The starting design is a 74-residue minibinder that lays its second and third helices across several strands and neighboring loops of its target, an Activator of Hsp90 ATPase homologue 1/2-like C-terminal domain-containing protein from Actinomycetes.

Target sequence: MPDILHRISIDAPSQRVHDLIASTDGIALWWTGRPLTGDHAVGSGFGVCFGDADKPAAVMEVLTDTPDHVVWRVIEGPDSWIDTRISFTLRPRDDGGTTLLFTHAGWQEAGEFMSGCSTNWGSYLTSLKTGAESGAFAAYPAGEISRWD

Starting binder sequence: SPLSPKELLEEYQRELARMPRKGMDDAAVIDAYFRTKKKIKAEAKSSAEAEKYVSKATDAFRDMIREGKRLDAQ

The predicted pose of the binder on its target:
Amino acid sequence: MPDILHRISIDAPSQRVHDLIASTDGIALWWTGRPLTGDHAVGSGFGVCFGDADKPAAVMEVLTDTPDHVVWRVIEGPDSWIDTRISFTLRPRDDGGTTLLFTHAGWQEAGEFMSGCSTNWGSYLTSLKTGAESGAFAAYPAGEISRWD
Amino acid sequence: SPLSPKELLEEYQRELARMPRKGMDDAAVIDAYFRTKKKIKAEAKSSAEAEKYVSKATDAFRDMIREGKRLDAQ
Repeated sequence: MPDILHRISIDAPSQRVHDLIASTDGIALWWTGRPLTGDHAVGSGFGVCFGDADKPAAVMEVLTDTPDHVVWRVIEGPDSWIDTRISFTLRPRDDGGTTLLFTHAGWQEAGEFMSGCSTNWGSYLTSLKTGAESGAFAAYPAGEISRWD
Repeated sequence: SPLSPKELLEEYQRELARMPRKGMDDAAVIDAYFRTKKKIKAEAKSSAEAEKYVSKATDAFRDMIREGKRLDAQ
């Protein structure tokens, strides 16, 4: 099963990065650009919505939330996303920054949709990076580089 | 006394049946799913029983969300 992998260098403390990943307010800043439904707590979950859509594009279960590791399971969403896992690993650096290892794991096959998702994850992780460093987020729609026509 | 996993699934199905599909309250639907999942896991006597009833609750949850999306697209 192929995985999407990203490695991002962030010039901000890991606590700041964690706060943005492990909260619905934070996720709205770097990813969705609008309020989420639900909450980010282990054993619970949240829905992400984009633009003027009235329904979540995806619903995640929070499996892990520690200072250095956040894991979501996709409960509902695009068919290829269902039962995949999205994870963030935070490694503090000696210079006070954070190395972020991102995965979207468990895809059934590599294809054009997975490729587009990888591009958009790279864009939204850059939004997370610049947001954590300076408050300059680029959430949806600015962060949506690959579109689904 | 506590409800069995089967009874918890049935209660969830009744709760969903009372919720509107058009104009769905996403927060309520998501909350009901995760509450039910936690309760089934807590009351199941085995991993197999938990998996059986959690899977059925998950199917019902997915159907609810997808129906709401279908109705909004009309």

In the middle of the interface, binder residues I30, Y33, F34 and F61 cover a nonpolar patch formed by the target's V59 and I75. Around it, binder K37, R62 and R66 form salt bridges with target E61, D83 and E76, respectively. At one edge, binder D26 and K69 meet the target loop carrying K55 and P56.

All the structures and binding effects described here are computed, not measured. Each variant makes one replacement in the binder and is compared with the best design so far.

## Variant 1: position 65

Binder I65, on the third helix, rests against target E76. What does I to M at position 65 do?

Result: The variant is expected to be a stronger binder, and M65 is carried forward. The side chain now lies against target P56 instead of E76. Methionine is longer and unbranched, which may let it reach the nonpolar proline ring.

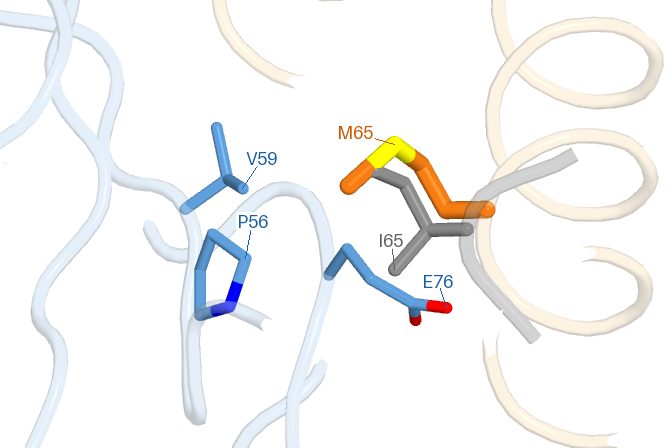
I to M at position 65, with the old side chain in gray, the new one in orange and target P56, V59 and E76 in blue. These views use one predicted model apiece and draw its polar contacts as dashes; the description keeps to bonds found in a majority of the models.

## Variant 2: position 62

One turn back along the helix, how does R to V at position 62 fare?

Result: It scores far below the best design so far, so R62 stays. Arginine forms a salt bridge with target D83 and a hydrogen bond to the backbone of target I75, whereas valine only leans on target E76. New salt bridges elsewhere apparently cannot make up the loss.

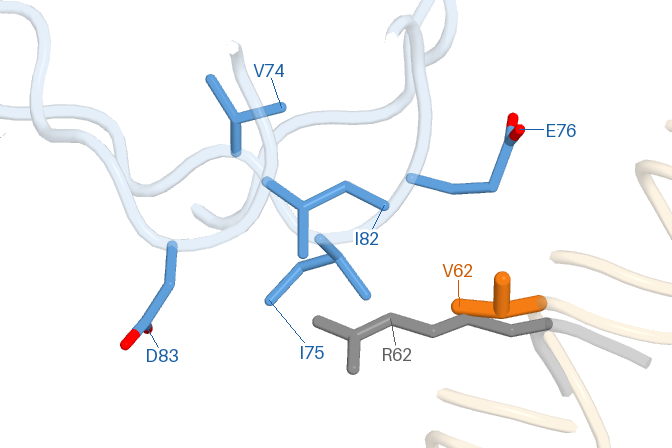
R to V at position 62, beside target I75, E76 and D83.

## Variant 3: position 57

Binder A57, also on the third helix, has no lasting contact with the target. Does A to L at position 57 matter?

Result: The replacement is predicted to be deleterious and is dropped. Leucine makes no lasting contact either, so the interface contacts do not explain the outcome.

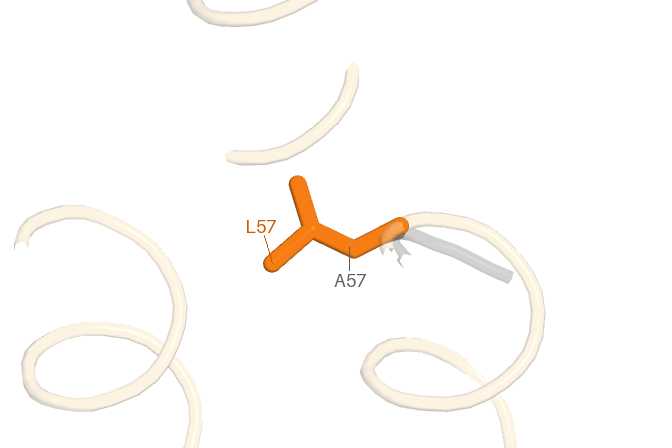
A to L at position 57, with no target residue near enough to draw.

## Variant 4: position 61

On the third helix, binder F61 covers target V59 and I75. What follows from F to H at position 61?

Result: The variant is much less likely to bind, by the model, and F61 stays. The binder can no longer be placed reliably on the target. Histidine keeps a ring, but a smaller, more polar one that probably suits this nonpolar patch poorly.

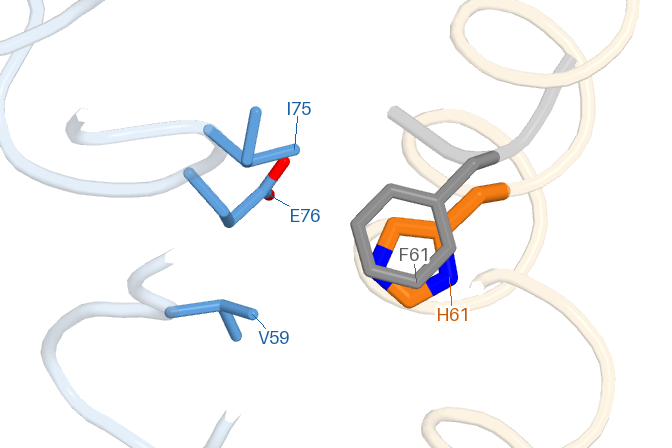
F to H at position 61, with target V59, I75 and E76.

## Variant 5: position 61

What about a small, branched side chain, with F to T at position 61?

Result: This is expected to be a much weaker binder and is set aside. Threonine keeps neither of the ring's contacts with target V59 and I75, probably because it is too short. Binder M65 now touches target V59, but that appears insufficient.

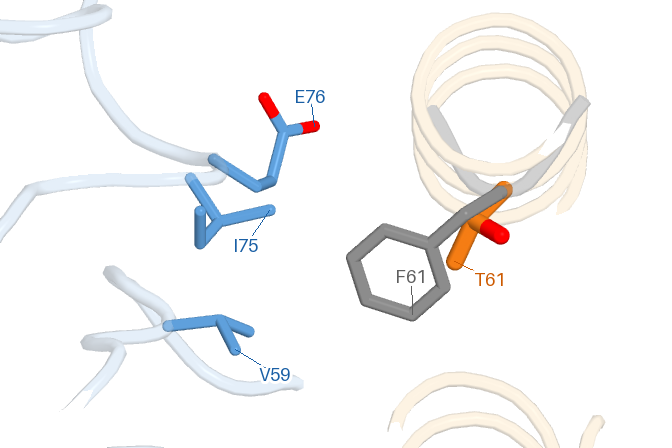
F to T at position 61, with target V59, I75 and E76.

## Variant 6: position 26

Binder D26, on the second helix, meets the target's loop. How does D to M at position 26 compare?

Result: It scores far below the best design so far and is not kept. Both side chains lie against target K55 and P56, but only aspartate forms a salt bridge with that lysine. Methionine seems to offer nothing in return for the lost charge pair.

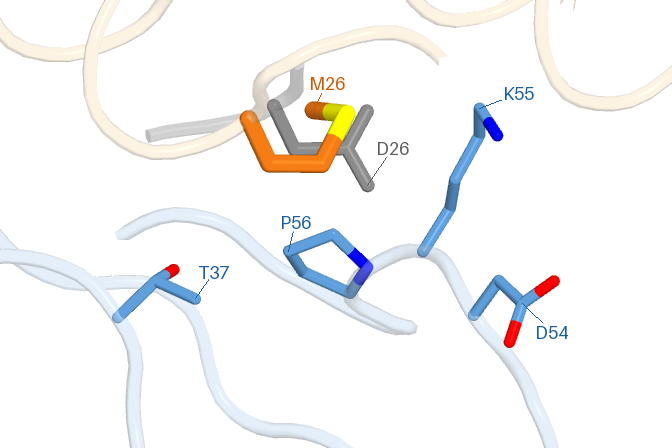
D to M at position 26, near target T37, D54, K55 and P56.

## Variant 7: position 61

Back at the central patch, what is the effect of an amide, with F to N at position 61?

Result: The replacement is predicted to be strongly deleterious, and F61 remains. No dependable bound arrangement emerges. Together with histidine and threonine, asparagine suggests that target V59 and I75 need a large nonpolar partner here.

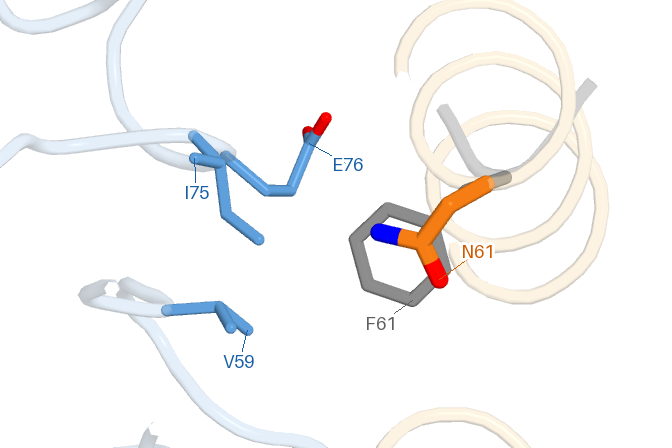
F to N at position 61, with target V59, I75 and E76.

## Variant 8: position 37

Binder K37, on the second helix, lies near both target E61 and the positively charged target R73. What comes of K to W at position 37?

Result: The variant is expected to be a much weaker binder, so K37 stays. Tryptophan touches target G43 and E61 and removes the like-charge pairing, but gives up the salt bridge to E61. That bridge may be worth more, or the bulky ring may fit poorly.

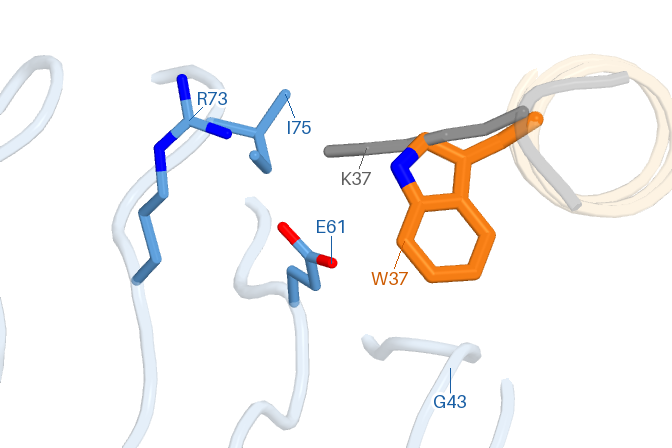
K to W at position 37, among target G43, E61, R73 and I75.

## Variant 9: position 26

What happens when an aromatic ring faces the target's loop, with D to Y at position 26?

Result: The replacement is predicted to be beneficial, and Y26 joins M65 in the best design so far. Like methionine at this position, tyrosine touches target K55 and P56 without a salt bridge. Its flat ring may fit the proline and the lysine's carbon chain well enough to repay that loss. Other shifts could contribute: binder M65 and K69 take over from R66 in contacting target E76.

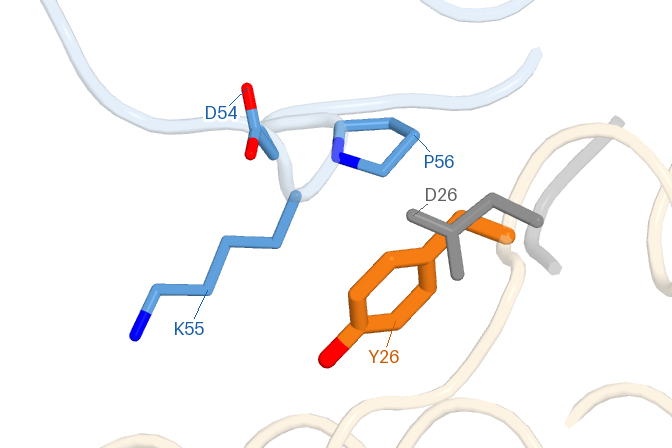
D to Y at position 26, beside target D54, K55 and P56.

## Variant 10: position 27

Next door, binder A27 touches target T37. What does the added bulk of A to L at position 27 bring?

Result: The variant is less likely to bind, by the model, and A27 stays. Leucine touches the same threonine and gains no new partner, so the contacts leave the decline unexplained.

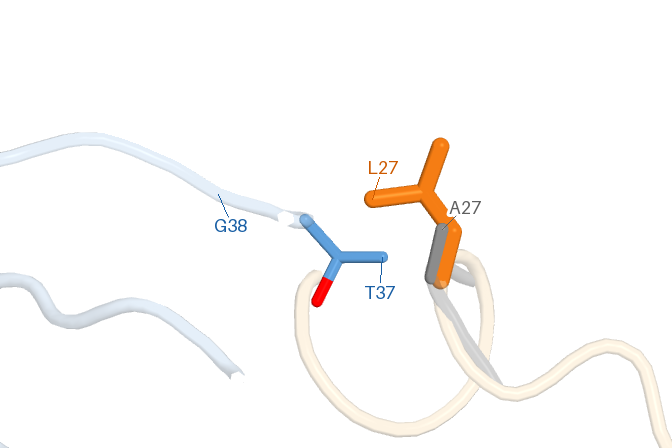
A to L at position 27, next to target T37 and G38.

## Variant 11: position 65

Glutamine is about as long as methionine. How does M to Q at position 65 fare?

Result: It scores far below the best design so far, and M65 is retained. Glutamine keeps the contact with target E76 but loses target P56, suggesting that an amide is a poor partner for the proline ring. Binder K69 also loses its hydrogen bond to that proline's backbone and its salt bridge with target E76.

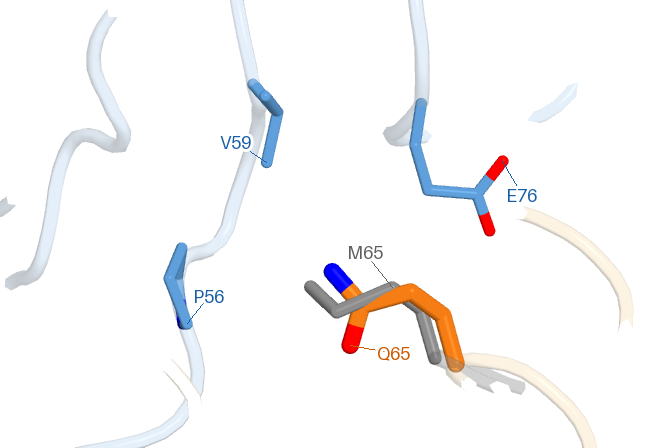
M to Q at position 65, with target P56, V59 and E76.

## Variant 12: position 33

Binder Y33, on the second helix, lies against target I75. What does Y to R at position 33 do?

Result: The replacement is predicted to be strongly deleterious, so Y33 stays. Arginine still touches target I75 and pairs with target E61, but brings its charge close to target R73. Meanwhile binder K41 loses its own salt bridge with target E61, and binder F34 comes off target V59. Repulsion and disturbed packing plausibly outweigh the new pair.

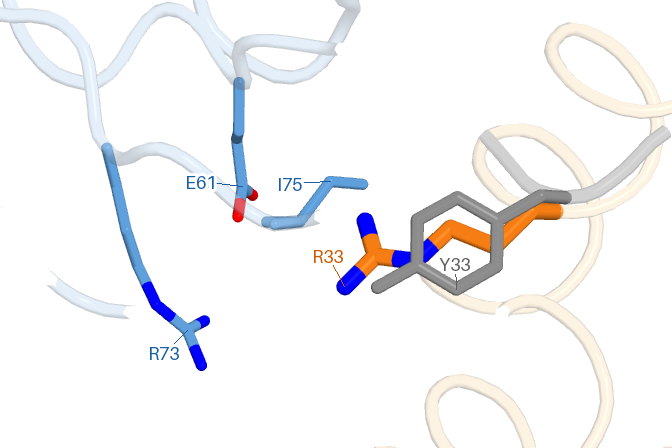
Y to R at position 33, among target E61, R73 and I75.

## Variant 13: position 26

How is a positive charge received at the loop, with Y to K at position 26?

Result: The variant is far less likely to bind, by the model, and Y26 is kept. The ring that lay on target K55 and P56 is gone, and the binder's placement becomes uncertain. Repulsion between the new lysine and target K55 is a plausible contributor.

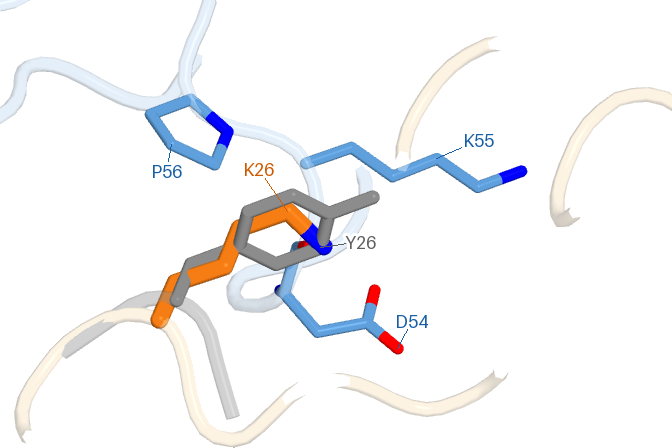
Y to K at position 26, with target D54, K55 and P56.

## Variant 14: position 62

Methionine offers much of arginine's length without its charge. What follows from R to M at position 62?

Result: This is expected to be a much weaker binder, and R62 remains. The links to target D83 and the I75 backbone disappear, and the binder shifts, with M62 against target L29. Taken with valine, this suggests that arginine's charged, hydrogen-bonding tip is what counts.

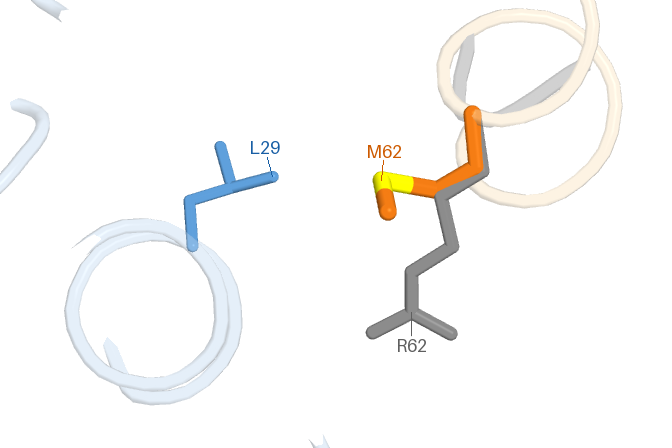
R to M at position 62, near target L29, with the old binder laid onto the new pose.

## Variant 15: position 65

With target E76 nearby, what is the effect of M to R at position 65?

Result: The variant scores far below the best design so far and is discarded. Arginine forms a salt bridge with target E76 and hydrogen bonds to the target's loop, but loses methionine's packing against P56 and sits near the like charge of target K55. Binder K69 also loses its hydrogen bond to the target P56 backbone. The added polar contacts apparently do not cover these costs.

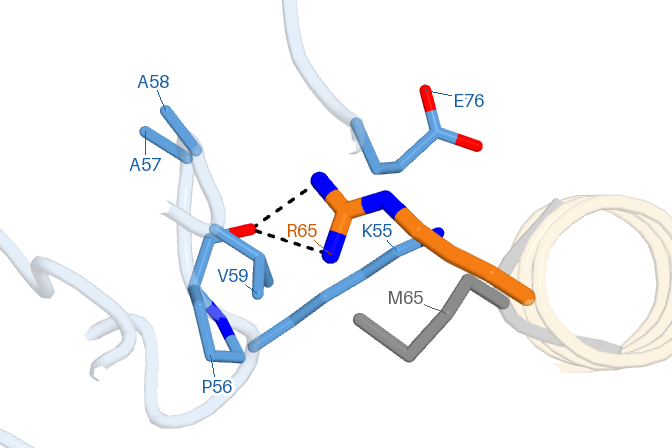
M to R at position 65, among target K55, P56, V59 and E76.

## Variant 16: position 65

And a shorter, uncharged side chain, with M to N at position 65?

Result: The replacement is predicted to be strongly deleterious, so M65 stays. Asparagine touches target E76 but misses target P56, and binder K69 loses its salt bridge with that glutamate. Of the residues tried here, only methionine packs against the proline, which may explain its advantage.

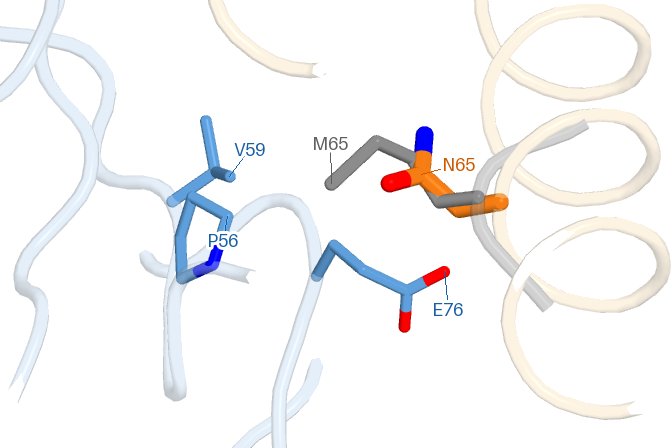
M to N at position 65, with target P56, V59 and E76.

## Variant 17: position 33

Serine shares tyrosine's hydroxyl group. How does Y to S at position 33 turn out?

Result: The variant is much less likely to bind, by the model, and Y33 is retained. No trustworthy arrangement of the complex is found. Serine is probably too small to cover target I75 as the ring does.

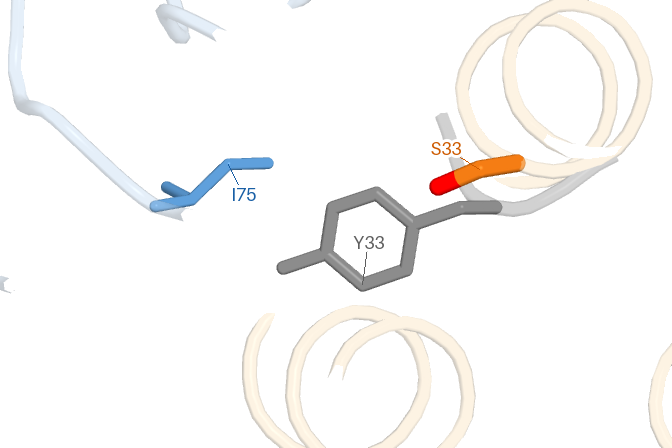
Y to S at position 33, with target I75.

## Variant 18: position 41

In the best design so far, binder K41 on the second helix forms a salt bridge with target E61. What does K to D at position 41 do?

Result: The variant is expected to be a much weaker binder and is not kept. The binder sits differently on the target, and its D41 has no lasting partner there. Repulsion from the negatively charged target E61 is a likely reason.

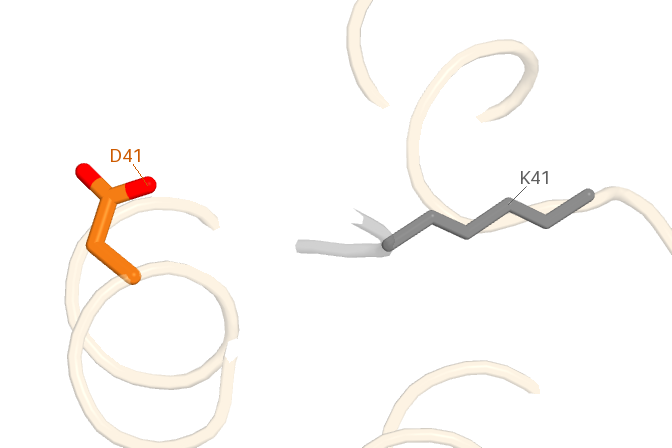
K to D at position 41, with the old binder laid onto the new pose and no target residue near enough to draw.

## Variant 19: position 41

What about a small, neutral side chain, with K to A at position 41?

Result: It scores above the best design so far, and A41 is carried forward. The salt bridge with target E61 is lost and alanine adds no lasting contact, so the contacts alone do not explain the gain. Alanine may steady the helix or ease the crowding of positive charge near binder K37. Aspartate's poor showing therefore probably reflects aspartate itself more than the missing bridge.

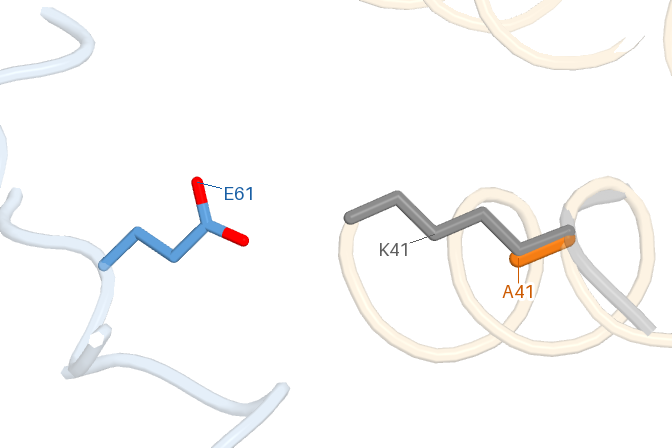
K to A at position 41, with target E61.

## The final design

The best design overall is variant 19, which combines I to M at position 65, D to Y at position 26 and K to A at position 41. It is expected to be a much stronger binder than the starting design, and its interface is predicted with confidence.

Final binder sequence: SPLSPKELLEEYQRELARMPRKGMDYAAVIDAYFRTKKKIAAEAKSSAEAEKYVSKATDAFRDMMREGKRLDAQ

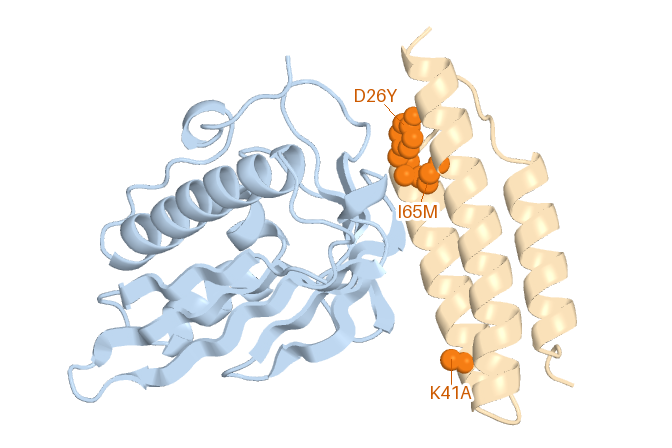
The whole final complex, with the target in pale blue, the binder in pale orange and the side chains that differ from the start as orange spheres.

## What does this target want from a binder?

The predictions favor a nonpolar center over target V59 and I75, supplied by binder I30, Y33, F34 and F61. Large aromatic side chains do best among those tried at positions 33 and 61, while positions 30 and 34 are untested. At the target's K55 and P56 loop, they favor tyrosine at binder position 26 and methionine at 65, with binder K69 hydrogen-bonding to the loop's backbone.

Around this center, particular charges are favored: binder R62 reaching target D83 and the I75 backbone, and binder K37 pairing with target E61. Alanine is preferred over the alternatives tried at binder positions 27, 41 and 57.

On the binder, the predictions argue against smaller or more polar residues at 33 and 61, polar or charged ones at 65, lysine or methionine at 26, aspartate at 41, and giving up the charges at 37 and 62. A salt bridge alone is a poor guide here: two favored replacements remove one, while the arginines that add one at 33 and 65 are predicted to weaken binding greatly.